The target is a phosphotyrosine protein phosphatase I domain-containing protein from Chlorobiales.

Target sequence: MKRSILFLCTANAIRSQIAHALLESLSADFVVYSAGVTPVRTIDKLTFQTLREIGVDISSHRTSDIEEFRHVTLDILITMSATAYRDCPRWLYENEQLICGHWGFEDISGRGAARFRELRDHIMLHLRAFLAEYRPELSRDELAALVRKFTR

Starting minibinder sequence: MKERYEEVIREAERAIKNPPKDEEEAEEVLDKIKDMILDIAEDAKTKELKVKVFAAAFELQERADFRDPETVVEVLREAIKELRELSKED

In silico complex, binder last:
Amino acid sequence: MKRSILFLCTANAIRSQIAHALLESLSADFVVYSAGVTPVRTIDKLTFQTLREIGVDISSHRTSDIEEFRHVTLDILITMSATAYRDCPRWLYENEQLICGHWGFEDISGRGAARFRELRDHIMLHLRAFLAEYRPELSRDELAALVRKFTR
Amino acid sequence: MKERYEEVIREAERAIKNPPKDEEEAEEVLDKIKDMILDIAEDAKTKELKVKVFAAAFELQERADFRDPETVVEVLREAIKELRELSKED
Repeated sequence: MKRSILFLCTANAIRSQIAHALLESLSADFVVYSAGVTPVRTIDKLTFQTLREIGVDISSHRTSDIEEFRHVTLDILITMSATAYRDCPRWLYENEQLICGHWGFEDISGRGAARFRELRDHIMLHLRAFLAEYRPELSRDELAALVRKFTR
Repeated sequence: MKERYEEVIREAERAIKNPPKDEEEAEEVLDKIKDMILDIAEDAKTKELKVKVFAAAFELQERADFRDPETVVEVLREAIKELRELSKED
């Protein structure tokens, strides 16, 4: 079975959407979700634009509230903002089976396309490095160690 | 534990007095301080405190704009305030 992974940031407009889209494009081994702890109504226009520039279309994506995932079985949670880490709901951090990591990237809200491209490329590099070591056959303990290794 | 917080605070204060000159120096300073905070977080007394100290480390790098040294100094000042409060709890 595929492992599920959720990328959690504050607004679900930039960082978590990029990670969501890129992991889906790079690997068939995951069921990928993204959400925000305080989601905004719409995904940032530059998020769409900079992903489209490399052939990744997220026209079907929307912002989601983390509370929508209460009944979804998750294997991996990656927080991508300090606020998401701090405000992670109790039902998530009390789940002892959930493997948690943090992929901290700069908050580029309100910046121009060049900064969005840099962020996209940094997330892509991080994902490629993670996927280079990931195997579906990893035990839970091995996977937890890998997720910890890639926490930044 | 209080000595480890004081050590991180001294390192941050040193960087404020002698701010990084370019993006590479800024990244090096922030990475060093972040790693020191993460080490404290690993040994935090409670799960709740561990979360707070980890969050402080994650916020440090998230808010800094390496292209603007003044944001690095401002972020370090904010980190010092937070570390002082966390030190009282730990």

All structures and binding outcomes described here are computed predictions, with no laboratory measurements behind them.

## Round 1: Lys34Gln and Phe58Ile

Lys34Gln in the binder's second helix and Phe58Ile in its third are together predicted to weaken binding greatly. Phe58 originally rests against target Ala82, Tyr85 and His102, while Lys34 only grazes target Arg152. The variant cannot be placed reliably. Changing the well-packed side chain is the likelier cause, although the pairing leaves this uncertain. The starting design stays.

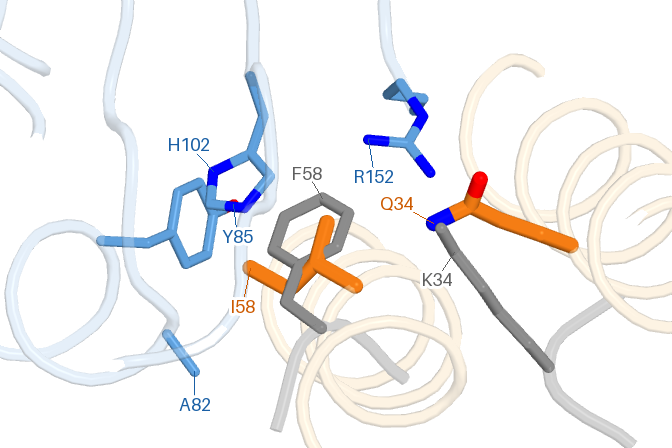
Phe58Ile and Lys34Gln with target Ala82, Tyr85, His102 and Arg152; old side chains are gray, new ones orange and target residues blue. Only one of the repeated predictions is pictured each time, with dashes for its possible hydrogen bonds; the text follows the consensus of the predictions, so the two can differ.

## Round 2: Phe54Tyr and Phe58Arg

With Phe54Tyr and Phe58Arg, a turn apart on the third helix, predicted affinity decreases. Both phenylalanines originally touch target Tyr85. The binder now sits differently, with Tyr54 against target Arg128, Ala129 and Ala132, and Arg58 against target Phe150. The more polar pair may suit the original patch poorly, and neither edit is kept.

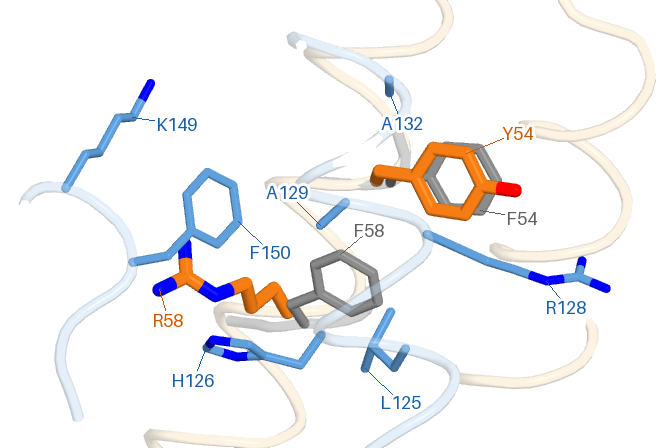
Phe58Arg and Phe54Tyr with target Arg128, Ala129, Ala132 and Phe150, the earlier binder overlaid on the variant's pose.

## Round 3: Glu62Ser and Asp65Glu

Glu62Ser in the third helix accompanies Asp65Glu in the following loop, and predicted affinity decreases sharply. In the starting design, Glu62 forms a salt bridge with target Arg15, touches target Ser81 and hydrogen-bonds to the backbone of target Ala82. Asp65 pairs with target Arg111 and Arg115. The variant has no dependable placement and is dropped. Asp65Glu preserves the charge, so the short, neutral serine is the stronger suspect.

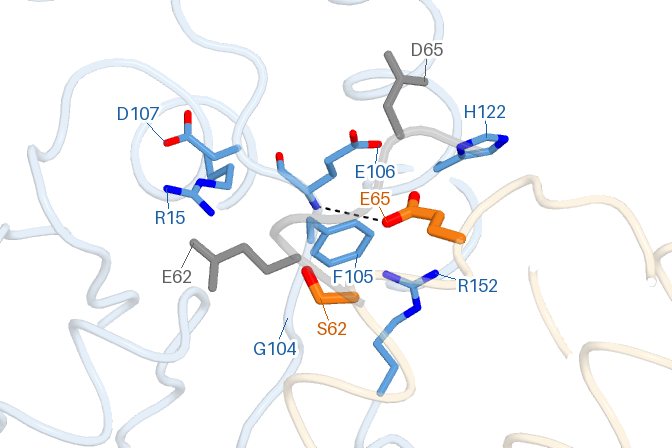
Glu62Ser and Asp65Glu with target residues including Arg15, Glu106 and Asp107.

## Round 4: Val51Arg and Phe54Met

The third-helix edits Val51Arg and Phe54Met are predicted to strengthen binding. Both positions keep their contact with target Tyr85, and binder Ala55 now joins them. Arg51 also hydrogen-bonds to that tyrosine's backbone and reaches target Tyr93. Arginine offers a long stem for packing and a hydrogen-bonding tip that valine lacks, which could explain the gain, though methionine may contribute. Both edits enter the best design so far.

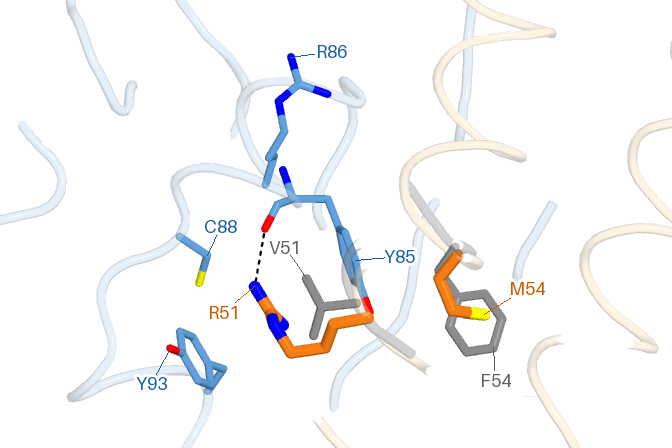
Val51Arg and Phe54Met with target Tyr85, Arg86, Cys88 and Tyr93.

## Round 5: Phe58Leu

Phe58Leu leaves predicted affinity essentially unchanged. Leucine meets target Ala82, Tyr85 and His102 just as phenylalanine does, while binder Ala55 trades target Tyr85 for Arg86. An aromatic ring thus appears dispensable at position 58 if a suitably shaped hydrophobic group fills the space. The best design so far retains Phe58.

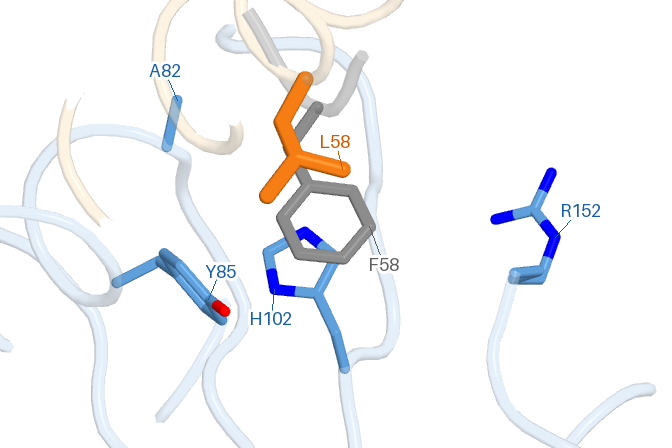
Phe58Leu with target Ala82, Tyr85, His102 and Arg152.

## Round 6: Met54Ile and Gln61Leu

Combining Met54Ile and Gln61Leu on the third helix makes little difference to predicted binding. Ile54 takes over methionine's contact with target Tyr85. Position 61 moves from target Gly104 to Arg152, which also gains a salt bridge with binder Glu27. These new contacts bring no net advantage, and the edits are set aside.

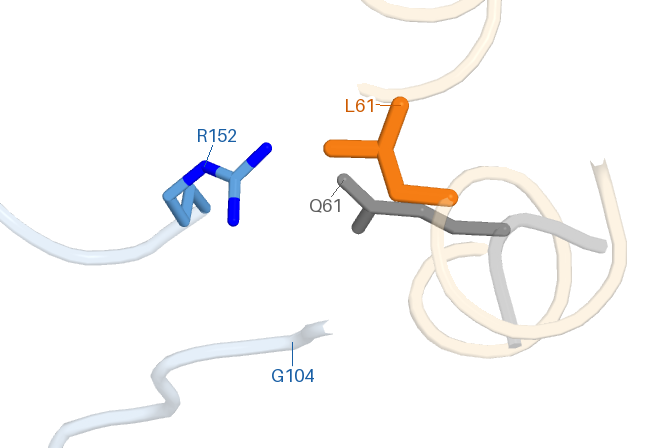
Gln61Leu with target Gly104 and Arg152.

## Round 7: Gln61Glu

Predicted affinity holds about level with Gln61Glu. The glutamine lies against target Gly104, whereas glutamate, similar in size but charged, finds no lasting partner. That contact therefore seems to contribute little. Gln61 remains.

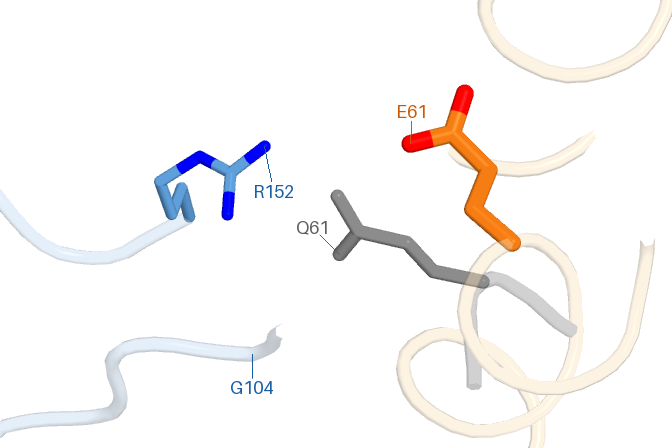
Gln61Glu with target Gly104 and Arg152.

## Round 8: Glu62Trp and Asp65Met

Glu62Trp with Asp65Met is predicted to weaken binding severely. The edits remove the carboxylates that pair with target Arg15 and Arg111, respectively, and no trustworthy complex emerges. Hydrophobic bulk is probably a poor substitute for negative charge beside these arginines, although the two effects cannot be separated. Both acidic residues stay.

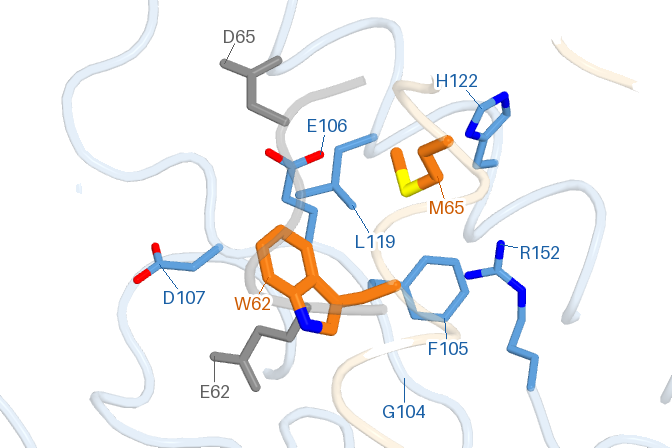
Glu62Trp and Asp65Met with target residues including Phe105, Glu106 and Asp107.

## Round 9: Met54Arg and Phe58Thr

After Met54Arg and Phe58Thr, predicted affinity decreases steeply. Met54 and Phe58 present a nonpolar surface to target Tyr85, with Phe58 also covering target Ala82 and His102. A charged side chain and a small polar one plausibly break up that surface, but the variant's position is too uncertain to show how. Neither edit is carried forward.

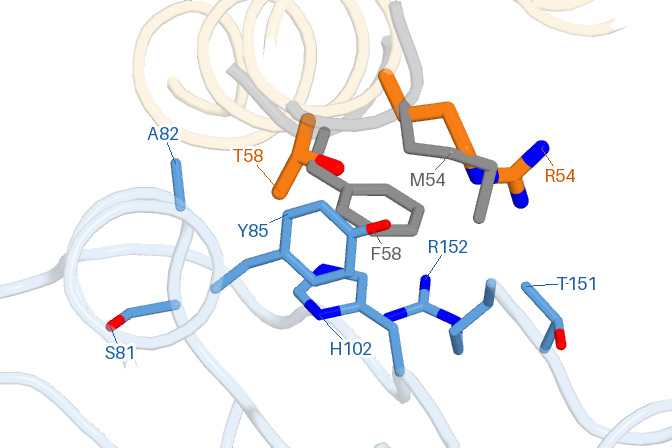
Phe58Thr and Met54Arg with target residues including Ala82, Tyr85 and His102.

## Round 10: Glu62Leu and Ala64Lys

Glu62Leu and the loop edit Ala64Lys produce a large decrease in predicted affinity. Ala64 only brushes target Glu106, while Glu62 engages target Arg15 and the backbone of target Ala82 through polar interactions that leucine's side chain cannot make. Their loss may be why the variant finds no settled position. The pair is discarded.

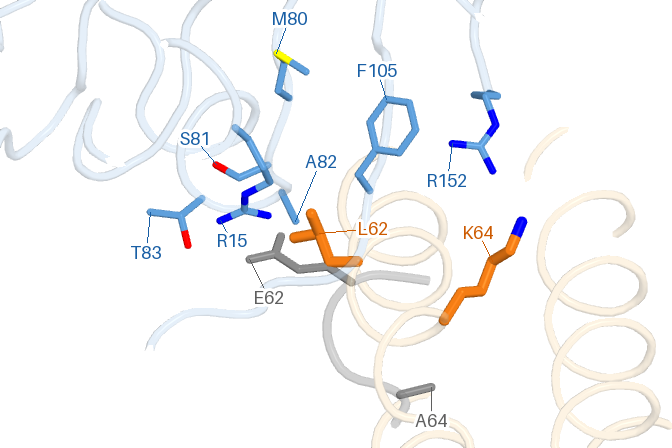
Glu62Leu and Ala64Lys overlaid on the earlier design's pose, with target residues including Arg15, Ser81 and Ala82.

## Round 11: Met54Tyr and Glu62Trp

Together, Met54Tyr and Glu62Trp are predicted to weaken binding greatly. A rigid ring replaces the flexible methionine beside target Tyr85, and the acidic partner of target Arg15 disappears. No reliable arrangement is found, and the edits are dropped. Loss of binder Glu62 is the feature shared with rounds 3, 8 and 10, though each includes another edit.

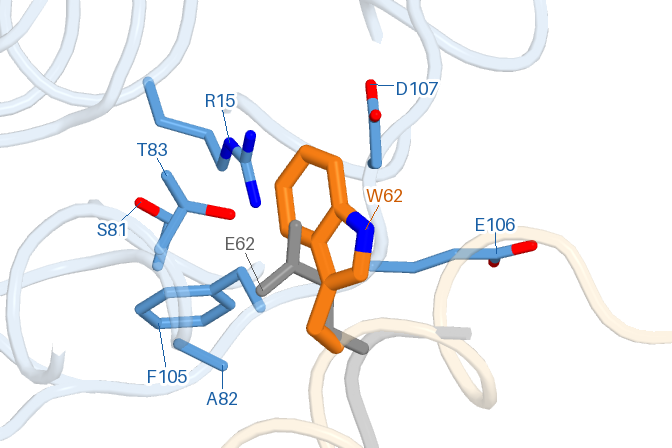
Glu62Trp overlaid on the earlier design's pose, with target residues including Arg15, Ala82 and Asp107.

## Round 12: Leu49Ile and Glu59Arg

With Leu49Ile and Glu59Arg on the third helix, predicted affinity increases greatly. Position 49 has no persistent target contact before or after. Arg59 keeps glutamate's contact with target Ala82 and adds a hydrogen bond to target Thr83, but replaces a salt bridge to target Arg86 with neighboring positive charges. Elsewhere, binder Glu48 gains a salt bridge to target Arg90, and binder Ala55 leaves target Tyr85 for Ala82 and Arg86.

A better seating of the helix may outweigh the repulsion, although neither edit can be credited alone. Both join the best design so far.

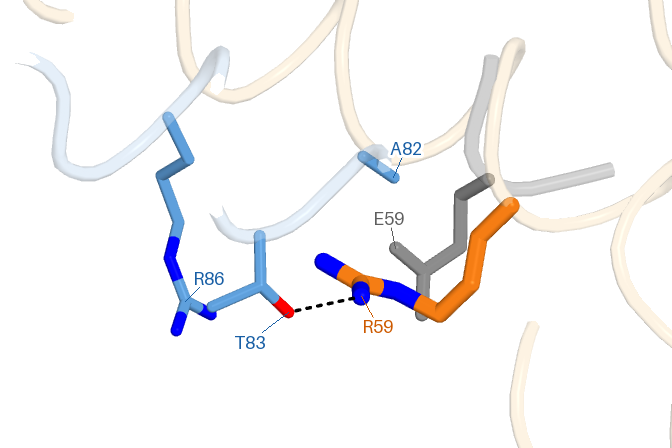
Glu59Arg with target Ala82, Thr83 and Arg86.

## Round 13: Ala55Leu

Ala55Leu, also on the third helix, is predicted to weaken binding. Leucine adds target Tyr85 to alanine's contacts with target Ala82 and Arg86, but the binder shifts. Its Lys47, Glu48 and Arg59 lose their respective contacts with target Tyr93, Arg90 and Ala82. The larger side chain seems to act as a wedge where the surfaces approach closely, and Ala55 stays.

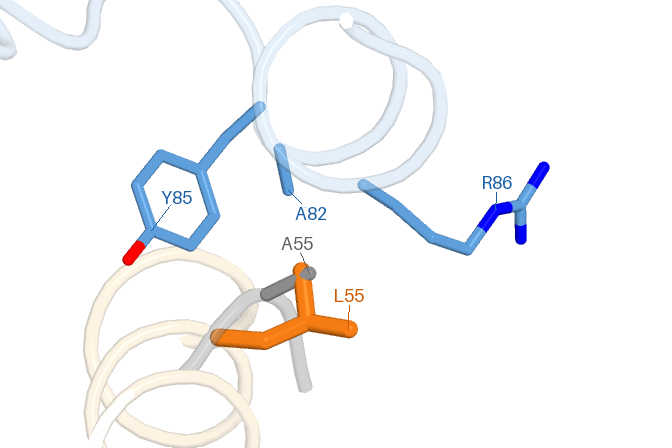
Ala55Leu with target Ala82, Tyr85 and Arg86.

## Round 14: Met54His and Arg59Met

Met54His paired with Arg59Met sharply decreases predicted affinity. His54 still touches target Tyr85, though with a more polar side chain. Met59 lacks arginine's hydrogen bond to target Thr83 and only skims target Ala82, which also loses contact with binder Ala55. Looser packing here may cost more than is gained by removing the positive charge near target Arg86. Neither edit is kept.

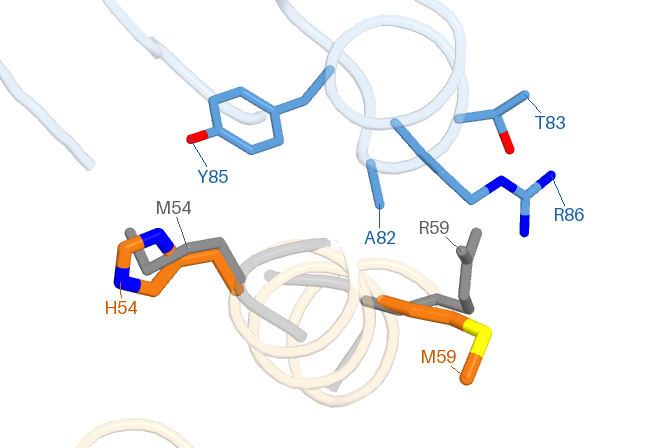
Arg59Met and Met54His with target Ala82, Thr83, Tyr85 and Arg86.

## Round 15: Glu62Gln

The single edit Glu62Gln is predicted to weaken binding severely. Glutamine nearly matches glutamate in shape and can still form hydrogen bonds, but it cannot make the salt bridge to target Arg15. The variant has no convincing placement. This isolates position 62 and suggests that its negative charge is crucial, consistent with the serine, leucine and tryptophan variants. Glu62 is retained.

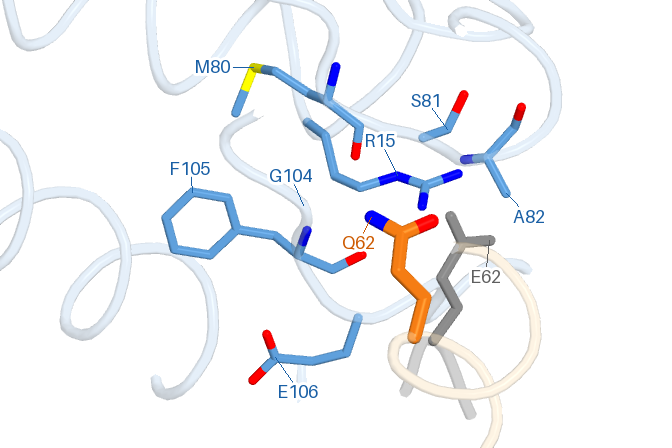
Glu62Gln overlaid on the earlier design's pose, with target residues including Arg15, Ser81 and Ala82.

## Round 16: Glu48Ile

With Glu48Ile in the third helix, predicted affinity increases. Glu48 forms a salt bridge with target Arg90 but also lies near the negatively charged target Glu94. Isoleucine makes only glancing contact with target Arg90 and Tyr93, and binder Lys47 loses its contact with that tyrosine. Relief of repulsion may offset the lost bridge, but the contacts do not clearly explain the gain. The edit enters the best design so far.

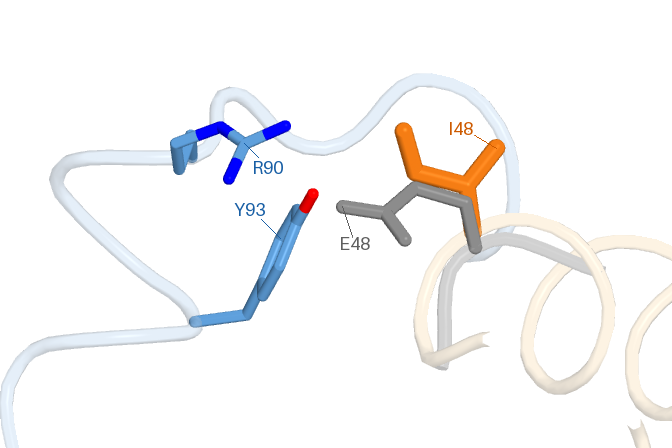
Glu48Ile with target Arg90 and Tyr93.

## Round 17: Met54Ala and Arg59Pro

Met54Ala and Arg59Pro are predicted to weaken binding greatly. The new residues still touch target Tyr85 and Ala82, respectively, but binder Ala55 exchanges target Ala82 for Tyr85, and binder Phe66 loses target Glu106. Alanine offers less packing surface, and proline tends to distort helices, so either could be responsible. Both are rejected.

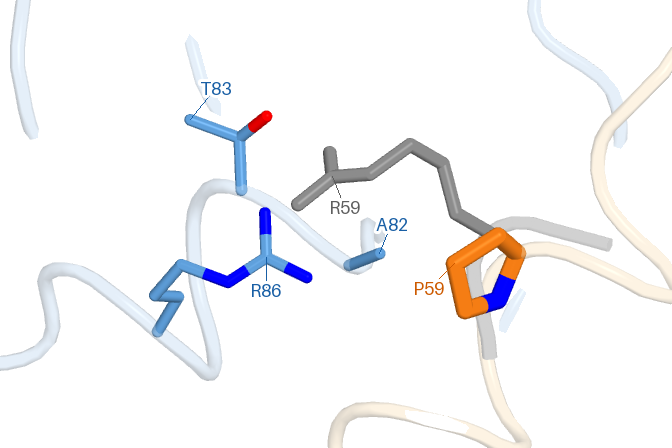
Arg59Pro with target Ala82, Thr83 and Arg86.

## The resulting design

The best design overall comes from round 16 and carries Glu48Ile, Leu49Ile, Val51Arg, Phe54Met and Glu59Arg. Its predicted affinity is far higher than that of the starting design, and its interface is modelled with confidence.

Final sequence: MKERYEEVIREAERAIKNPPKDEEEAEEVLDKIKDMILDIAEDAKTKIIKRKVMAAAFRLQERADFRDPETVVEVLREAIKELRELSKED

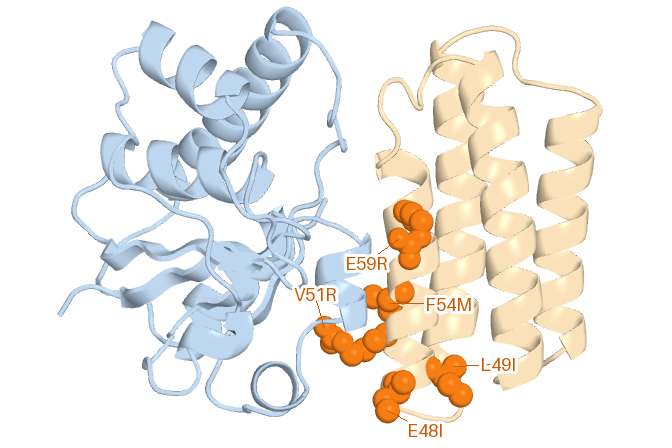
The whole final complex, with the target pale blue, the binder pale orange and side chains that differ from the start as orange spheres.

## What the target wants from a binder

The predictions favor a helix lying across target Ala82, Tyr85 and Arg86, with binder Glu62 paired to target Arg15. This glutamate is the clearest requirement, since even glutamine fails to replace it. In the following loop, binder Asp65 pairs with target Arg111 and Arg115, although its contribution is never tested alone.

Along the binder helix, the predictions favor phenylalanine or leucine at 58, a sizeable hydrophobic residue such as methionine at 54, and a small alanine at 55. Arginines at 51 and 59 belong to the favored combinations, though each arrives with a second edit. Arg51 combines packing with a hydrogen bond to the target backbone. Arg59 rests against target Ala82, but its hydrogen bond to target Thr83 is absent from the final model. Isoleucine is preferred to glutamate at 48, and position 61 appears tolerant.

The changes to avoid are neutralizing Glu62, adding bulk at 55 and, on the evidence of paired edits, putting polar side chains at 54 and 58, isoleucine at 58, or methionine or proline at 59. Salt bridges need individual judgment: predicted affinity increases in rounds that give up those to target Arg86 and Arg90, but decreases sharply whenever target Arg15 loses its glutamate partner.